# Nanobody changes against a PilT domain protein

A glutamate on one helix, flanked by hydrophobic side chains, marked the centre of this site on a PilT domain protein from Spirochaetia. The structures and binding outcomes described here were all computed predictions, and none was measured.

Target sequence, possibly one domain of the protein: MKRILIDTNIILDYLMNRDPFFENSKKIIDLCVNNIIECYIAAHTITNLFYILRKYYSYSERKEIILELYKIFTIIPIDDKKINLVLIDKDCKDIEDGLQIECAKEYDLDYIVTRNTSDFFNSKIKAIEHNIFITLIE

Starting nanobody: QVQLQESGGGLVQAGGSLRLSCKASGIEINRVNMTWYRQAPGKERELVALISHDGDIKTVDSVKGRFTISRDNVQNTVYLEMNNLKPEDTAVYYCNARTYYLQVDYWGQGTQVTVSS

Predicted starting complex, target first:
Amino acid sequence: MKRILIDTNIILDYLMNRDPFFENSKKIIDLCVNNIIECYIAAHTITNLFYILRKYYSYSERKEIILELYKIFTIIPIDDKKINLVLIDKDCKDIEDGLQIECAKEYDLDYIVTRNTSDFFNSKIKAIEHNIFITLIE
Amino acid sequence: QVQLQESGGGLVQAGGSLRLSCKASGIEINRVNMTWYRQAPGKERELVALISHDGDIKTVDSVKGRFTISRDNVQNTVYLEMNNLKPEDTAVYYCNARTYYLQVDYWGQGTQVTVSS
Repeated sequence: MKRILIDTNIILDYLMNRDPFFENSKKIIDLCVNNIIECYIAAHTITNLFYILRKYYSYSERKEIILELYKIFTIIPIDDKKINLVLIDKDCKDIEDGLQIECAKEYDLDYIVTRNTSDFFNSKIKAIEHNIFITLIE
Repeated sequence: QVQLQESGGGLVQAGGSLRLSCKASGIEINRVNMTWYRQAPGKERELVALISHDGDIKTVDSVKGRFTISRDNVQNTVYLEMNNLKPEDTAVYYCNARTYYLQVDYWGQGTQVTVSS
């Protein structure tokens, strides 16, 4: 069973019906729901989703959306050690992506599943596009 | 994490009654749409009865008056009371939970109902 970190954008693409990424994001989510793969998100994905969704959903609605996600994903905590590793890494271009990488590393995950692997170009944990990952699971 | 477990199926004579149960864990049945589906051999899965998160009920015409969906929020269990059963009701009955915002479907494994003539 593959153990994967789900990039925040996969979840956003699904929730917001964003073409052309929606269909592959839906397939990844369905694999998680059916326990075909073990699915993880970093804890800061929760706060990012809560902030981004404020334009579309009330405070109480966003809490309900997060509670639904909680039933699908395992949350990887973010601690001082991971933050420090990201801050001292001179190849890190984006702190949020860096924290996802460190979460995937801590749990020794197989992949980071994303729609844009260039965002993770220096990750020790392999980044893979959702469409390519889906073919590996077939 | 989320599990739905159906029970209460079996063999019954035409005109008889059964009560199906769907015990949920990892999800609160009053926060999702709960649906009974059935699938007869060689046919597509079809909706039988639904109870929405806010308690609204829908029942298909072919079973209206014979089947009643209900829920017990304390036991976290949904029921299908099946009366005046007919051979055409023979199918595997599935419990489904559909989340409101993500619209993700969770399925039970199903329970066989067989109605003999």

Both chains are numbered sequentially, without an antibody numbering scheme. The central glutamate, target E68, hydrogen bonded to binder T99 and to the CDR3 backbone from Y100 through L102. Binder Y101 lay against target Y57, E61, E64, I65 and E68, and binder L102 against target Y14, L15, E68 and L69. Further along, binder V104 and Y106 touched target V33. In CDR1, binder R31 formed a salt bridge with target E64, while G26 and I27 joined framework V2 around target K71.

Each variant was made from the running best, initially this design, and compared with it. Every change was in the binder.

## I27V, Y101D and V104A

This variant, modelled in complex with the target, was seemingly a far weaker binder, and no reliable pose emerged. The changes shortened the side chains facing target K71 and V33 and replaced the ring at binder 101 with a carboxylate. Repulsion from target E61, E64 and E68 was a plausible cause, though its share could not be separated from the lost packing.

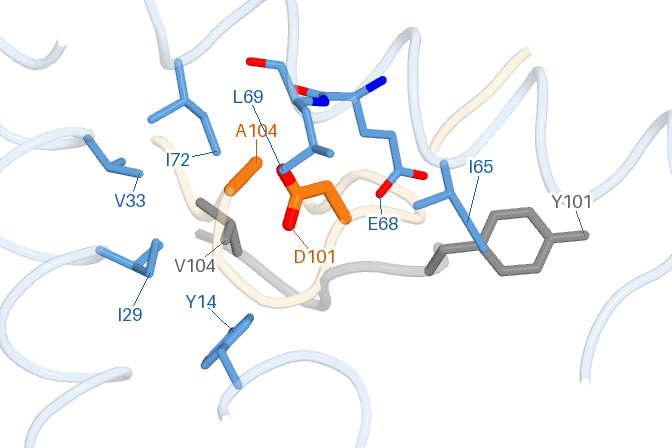
Y101D and V104A are laid onto the earlier pose near target V33, I65 and E68, with old side chains gray, new ones orange and target residues blue. Here and below, any dashes link polar atoms that lie close in one sampled model; the description keeps to bonds found in a majority of the models.

## Y106H

The Y106H change seemed to hurt predicted binding. Histidine, at the end of CDR3, still touched target V33 as tyrosine had, so the contacts alone did not explain the loss. A smaller, more polar ring may have been a poorer partner for valine.

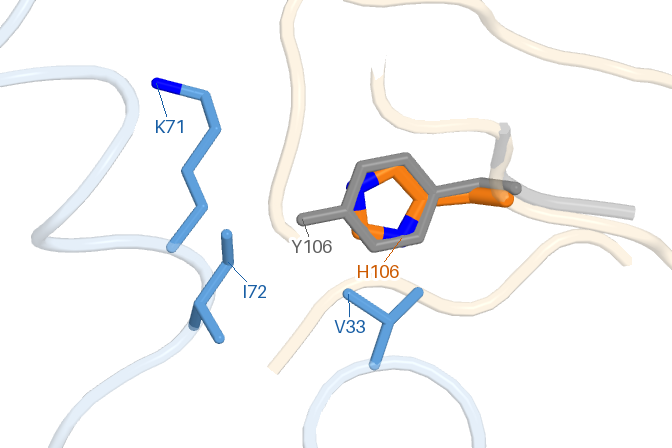
Y106H is shown with target V33, K71 and I72.

## T99P, Y100F and Y101A

This variant probably bound the target far worse, and the model could not place it with confidence. Proline removed the hydroxyl at binder 99, beside target E68, and constrained the backbone, while alanine stripped away the broad packing of Y101. Y100F looked milder, since that residue bonded to E68 through its backbone, but no change was isolated.

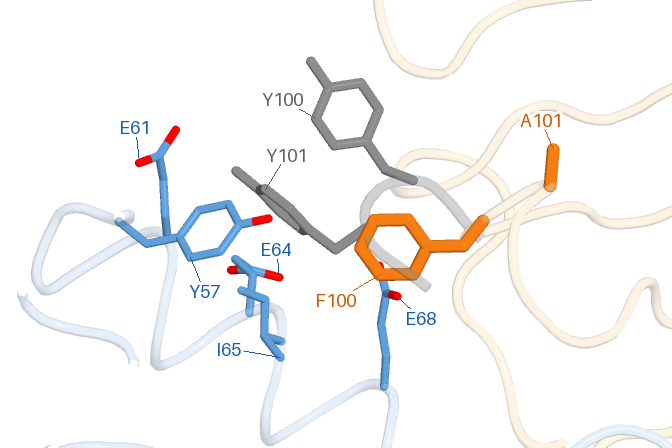
Y101A and Y100F are laid onto the earlier pose beside target Y57, E61, E64, I65 and E68.

## Y101I

In the Y101I variant, predicted recognition of the target was far poorer, with no dependable pose. This single change showed that hydrophobicity alone was insufficient here. A short, branched side chain presumably could not cover the surface that the flat ring had spanned, from target Y57 to E68.

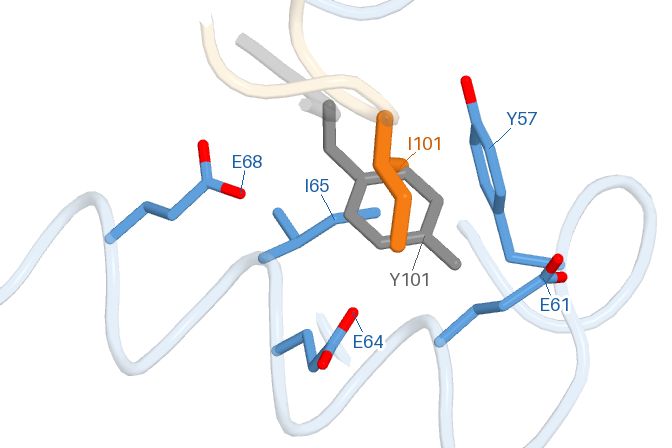
Y101I is shown with target Y57, E61, E64, I65 and E68.

## I27D, T99N and Q103A

In the modelled complex, this variant appeared a much weaker binder, and its placement was uncertain. Binder I27 had rested on target K71, T99 had bonded to target E68, and Q103 had only grazed target Y14. Aspartate might have paired with the lysine and asparagine can donate hydrogen bonds, yet the combination did not preserve the interface.

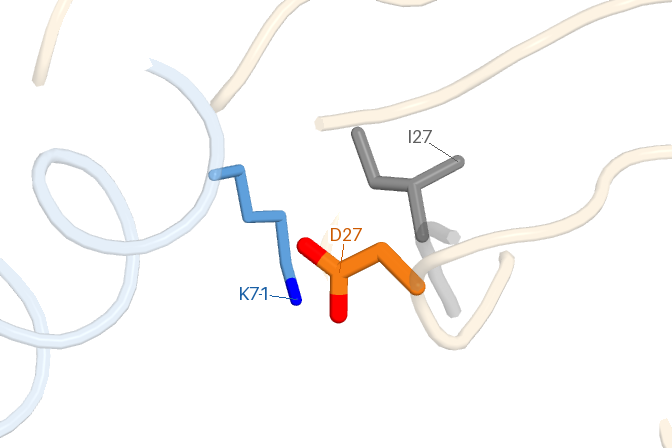
I27D is laid onto the earlier pose beside target K71.

## N33D

The N33D change seemed to do nothing to predicted binding. Neither side chain at this CDR1 position kept a stable contact with the target, which probably explained why the extra charge mattered so little. The starting design remained the running best.

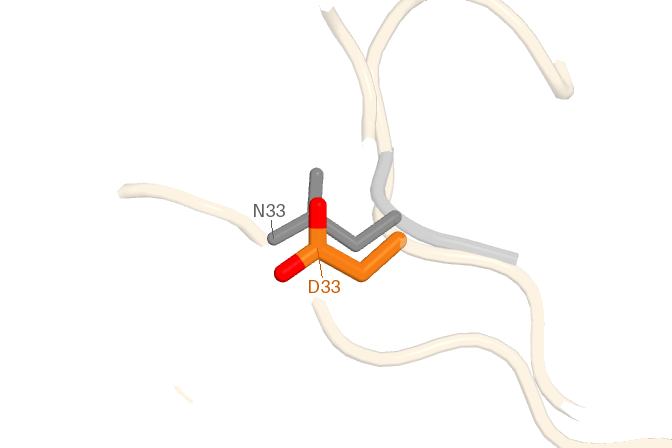
N33D is shown with no target residue close enough to be drawn.

## Y100R, Y101R and Y106S

This variant was predicted to bind much worse and yielded no trustworthy pose. Arginines might seem suited to the target's glutamates, but Y101 had packed along those side chains and against target I65, and serine gave up the ring on target V33. Added positive charge apparently could not compensate for removing these tyrosines together.

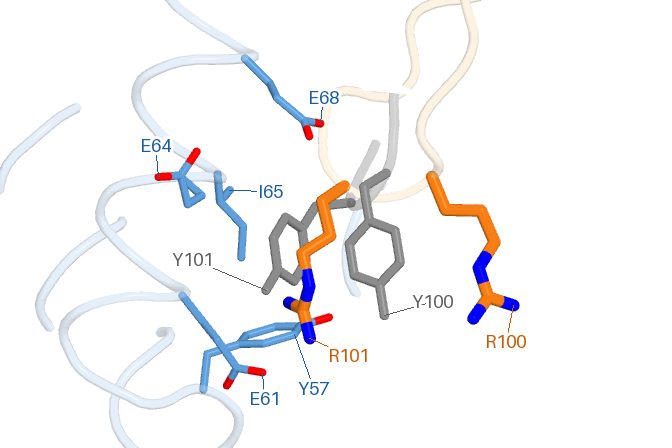
Y101R and Y100R are laid onto the earlier pose near target Y57, E61, E64 and E68.

## R31L, L102A and V104I

In this variant, predicted recognition was about intact. Binder L31 lost the salt bridge to target E64. A102 kept its backbone bonds to target Y14 and E68 but no longer packed against Y14, L15 or L69, while I104 shifted from target V33 to Y14 and I72.

Elsewhere, binder Q103 gained a backbone bond to target Y14, D105 paired with target K26, and Y106 reached target I72. Binder V2 and I27 lost their packing on target K71, and Y100 its bond to E68. Gains and losses seemed to cancel, and the changes were not carried forward.

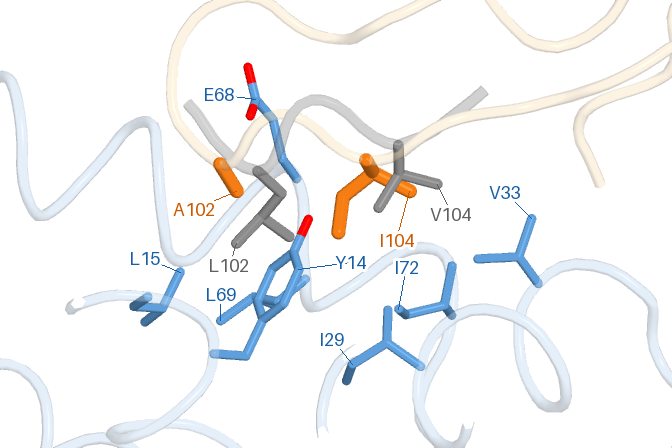
L102A and V104I are shown with target Y14, L15, V33, L69 and I72.

## T99K

Modelled with the target, the T99K variant was seemingly a far weaker binder, without a credible pose. Threonine had both touched and hydrogen bonded to target E68. Lysine offered the opposite charge to that glutamate, but was probably too long for a spot where the CDR3 backbone also approached it closely.

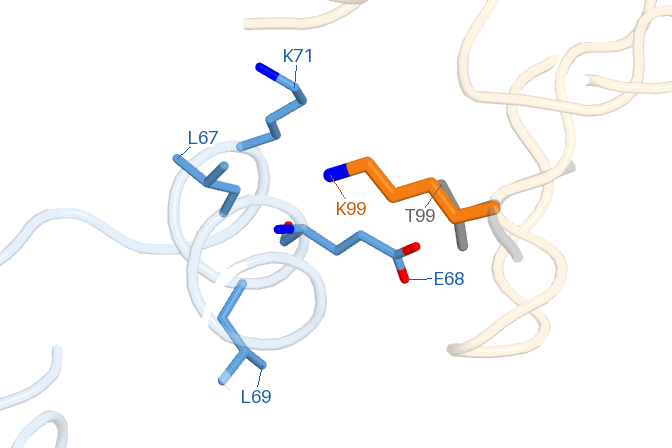
T99K is laid onto the earlier pose beside target L67, E68, L69 and K71.

## I27Y, T99S and D105Q

These changes seemed to help predicted binding, and the variant became the running best. Binder Y27 kept the contact with target K71, perhaps offering a broader face to the lysine's aliphatic stem. S99 retained the hydrogen bond to target E68 with less packing, and Q105, like the aspartate before it, only brushed target V33. Removing a negative charge near an acidic site may also have helped, but no change could be credited alone.

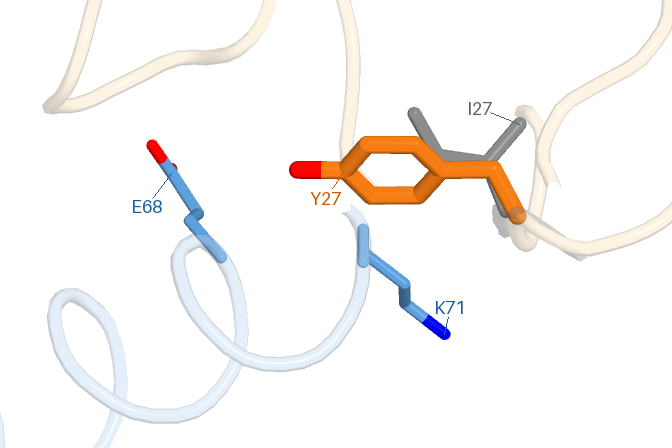
I27Y is shown with target E68 and K71.

## S99N

The S99N variant probably bound far worse, and the model settled on no convincing pose. Serine had bonded to target E68, and the larger amide apparently could not take its place. Together with T99K, this suggested that binder 99 needed a small hydroxyl side chain, and it offered a possible explanation for the earlier variant containing T99N.

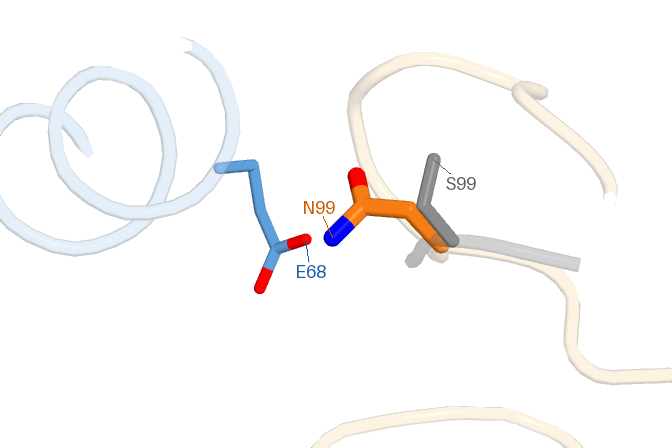
S99N is shown with target E68.

## Y27L, L102P and V104D

Predicted recognition was much poorer in this variant, which had no reliable placement. Proline lacks the backbone NH that binder 102 could donate to the target, and aspartate put a charge where V104 had met target V33 and I72. Either could have been disruptive, and the effect of losing the ring beside target K71 was unresolved.

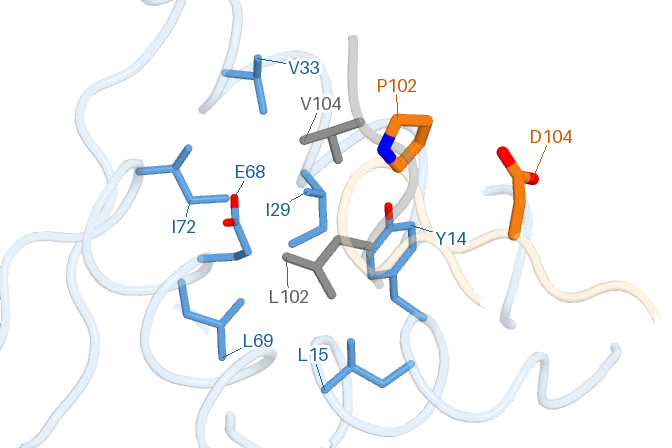
L102P and V104D are shown with target Y14, L15, V33, E68 and I72.

## Y100S, Y101F and L102M

This variant was seemingly a weaker binder in the modelled complex. Binder S100 and F101 kept the contacts of the tyrosines, M102 reached further to target I29 and I72, and S99 gained packing on target E68. These contacts did not account for the decline. Phenylalanine did preserve a pose where isoleucine had not, consistent with a preference for a ring at binder 101.

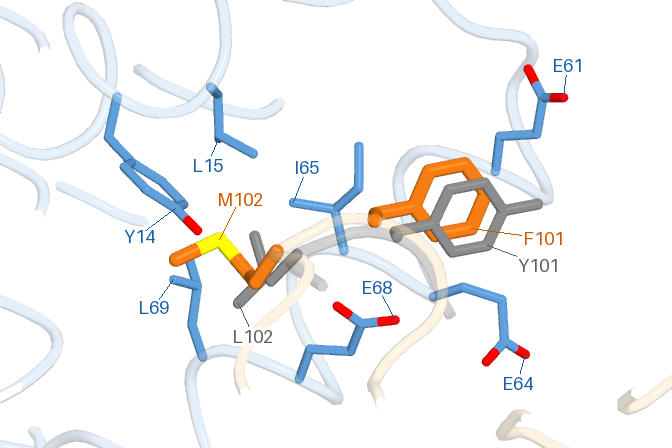
L102M and Y101F are shown with target Y14, L15, E61, E64, I65, E68 and L69.

## Y27R, R31H and L102F

These changes seemed to hurt predicted binding badly. Binder R27 left target K71 for a salt bridge with E64, which H31 now touched and hydrogen bonded. F102 spread onto target I29, I65 and I72 but lost its backbone bond to Y14.

Binder Y101 picked up a backbone bond to Y14 and S99 packed against E68, but G26 lost target K71, Y101 lost E61, and Y106 lost V33. The bulky ring or the redirected CDR1 may have displaced the binder from its earlier seat.

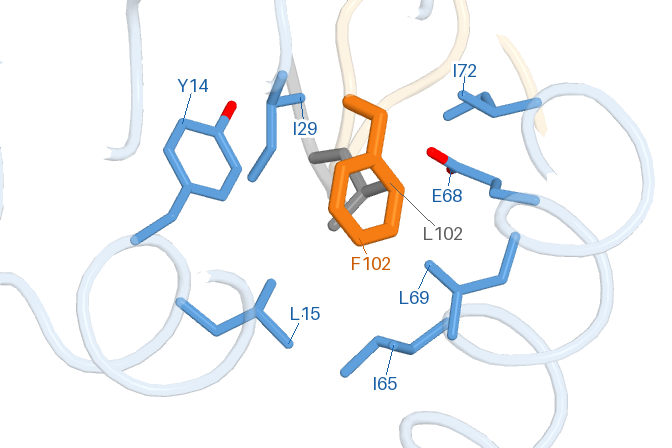
L102F is shown with target Y14, L15, I29, I65, E68, L69 and I72.

## G26A, Y27L and Y101L

This variant was expected to bind far worse, and no firm pose was found. Binder G26 had bonded to target K71 through its backbone, which alanine could have constrained, and Y27 had packed on the same lysine. Given Y101I, losing the ring at binder 101 was a likely contributor, though the CDR1 changes could not be cleared.

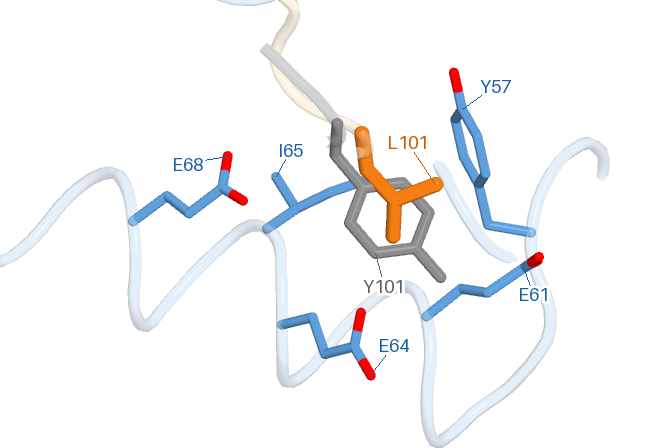
Y101L is shown with target Y57, E61, E64, I65 and E68.

## H53R

In the H53R variant, predicted recognition was better, making it the running best. Histidine at this CDR2 position had made no lasting contact, whereas arginine formed a salt bridge with target E64. Its reach and charge apparently added an interaction without requiring any of the CDR3 packing to be given up.

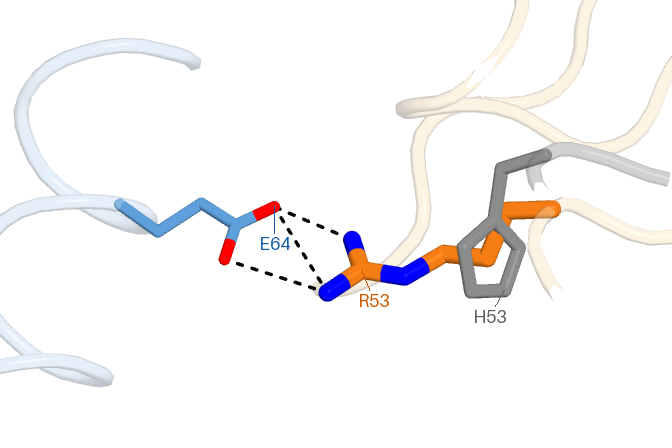
H53R is shown with target E64.

## R31M, N33D and L102V

Modelled with the target, this variant was seemingly a stronger binder, and it became the running best. Binder M31 packed against target E64 in place of the old salt bridge, a trade perhaps affordable because R53 also paired with that glutamate. V102 retained leucine's packing partners and its backbone bonds to target Y14 and E68. D33 again made no stable contact. Its earlier neutral result pointed toward the other changes, but their shares were unknown.

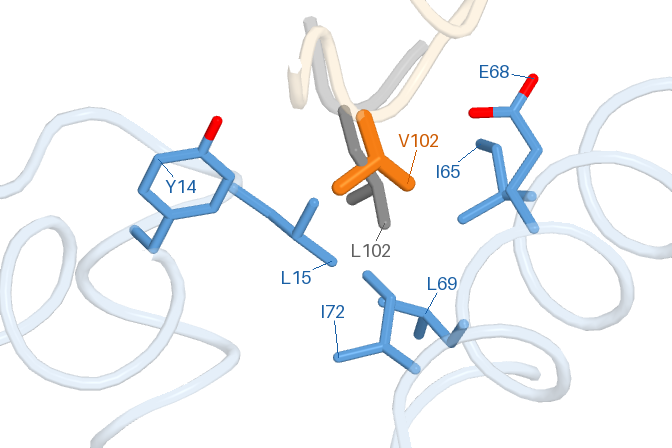
L102V is shown with target Y14, L15, I65, E68, L69 and I72.

## The overall best design

The best design carried I27Y, R31M, N33D, H53R, T99S, L102V and D105Q. It was predicted to bind far better than the start, with a confidently modelled interface that also included a hydrogen bond from binder Q1 to target N35.

Final sequence: QVQLQESGGGLVQAGGSLRLSCKASGYEINMVDMTWYRQAPGKERELVALISRDGDIKTVDSVKGRFTISRDNVQNTVYLEMNNLKPEDTAVYYCNARSYYVQVQYWGQGTQVTVSS

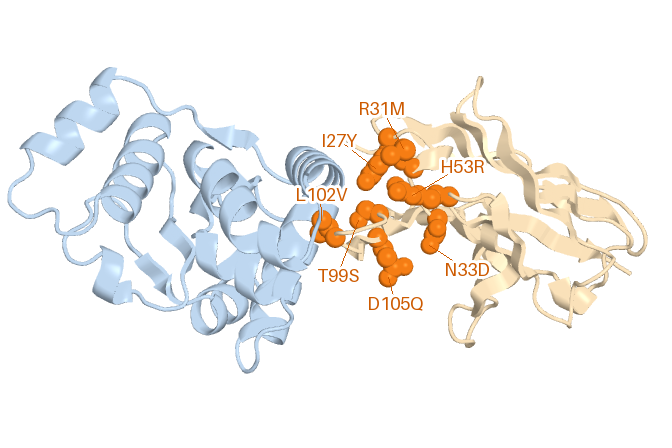
The whole final complex is shown with the target pale blue, the binder pale orange and the side chains that differ from the start as orange spheres.

## What the target wants

The predictions favored a CDR3 held closely against target E68, with serine or threonine at binder 99 and backbone hydrogen bonds from 100 through 102. They favored tyrosine at 101, across the surface from target Y57 to E68, and a modest aliphatic side chain at 102, such as valine or leucine, against target Y14, L15 and L69.

Around that core, they favored hydrophobic cover of target V33 and I72 from binder 104, with tyrosine at 106 also on V33. The best design kept binder G26 and Y27 against target K71 and met target E64 with arginine from binder 53.

The clearest changes to avoid were lysine or asparagine at binder 99, isoleucine at 101 and, less severely, histidine at 106. Other non-aromatic residues at 101, proline at 99 or 102, larger side chains at 102 and aspartate at 104 appeared only in combinations predicted to bind worse, so the case against each was less certain.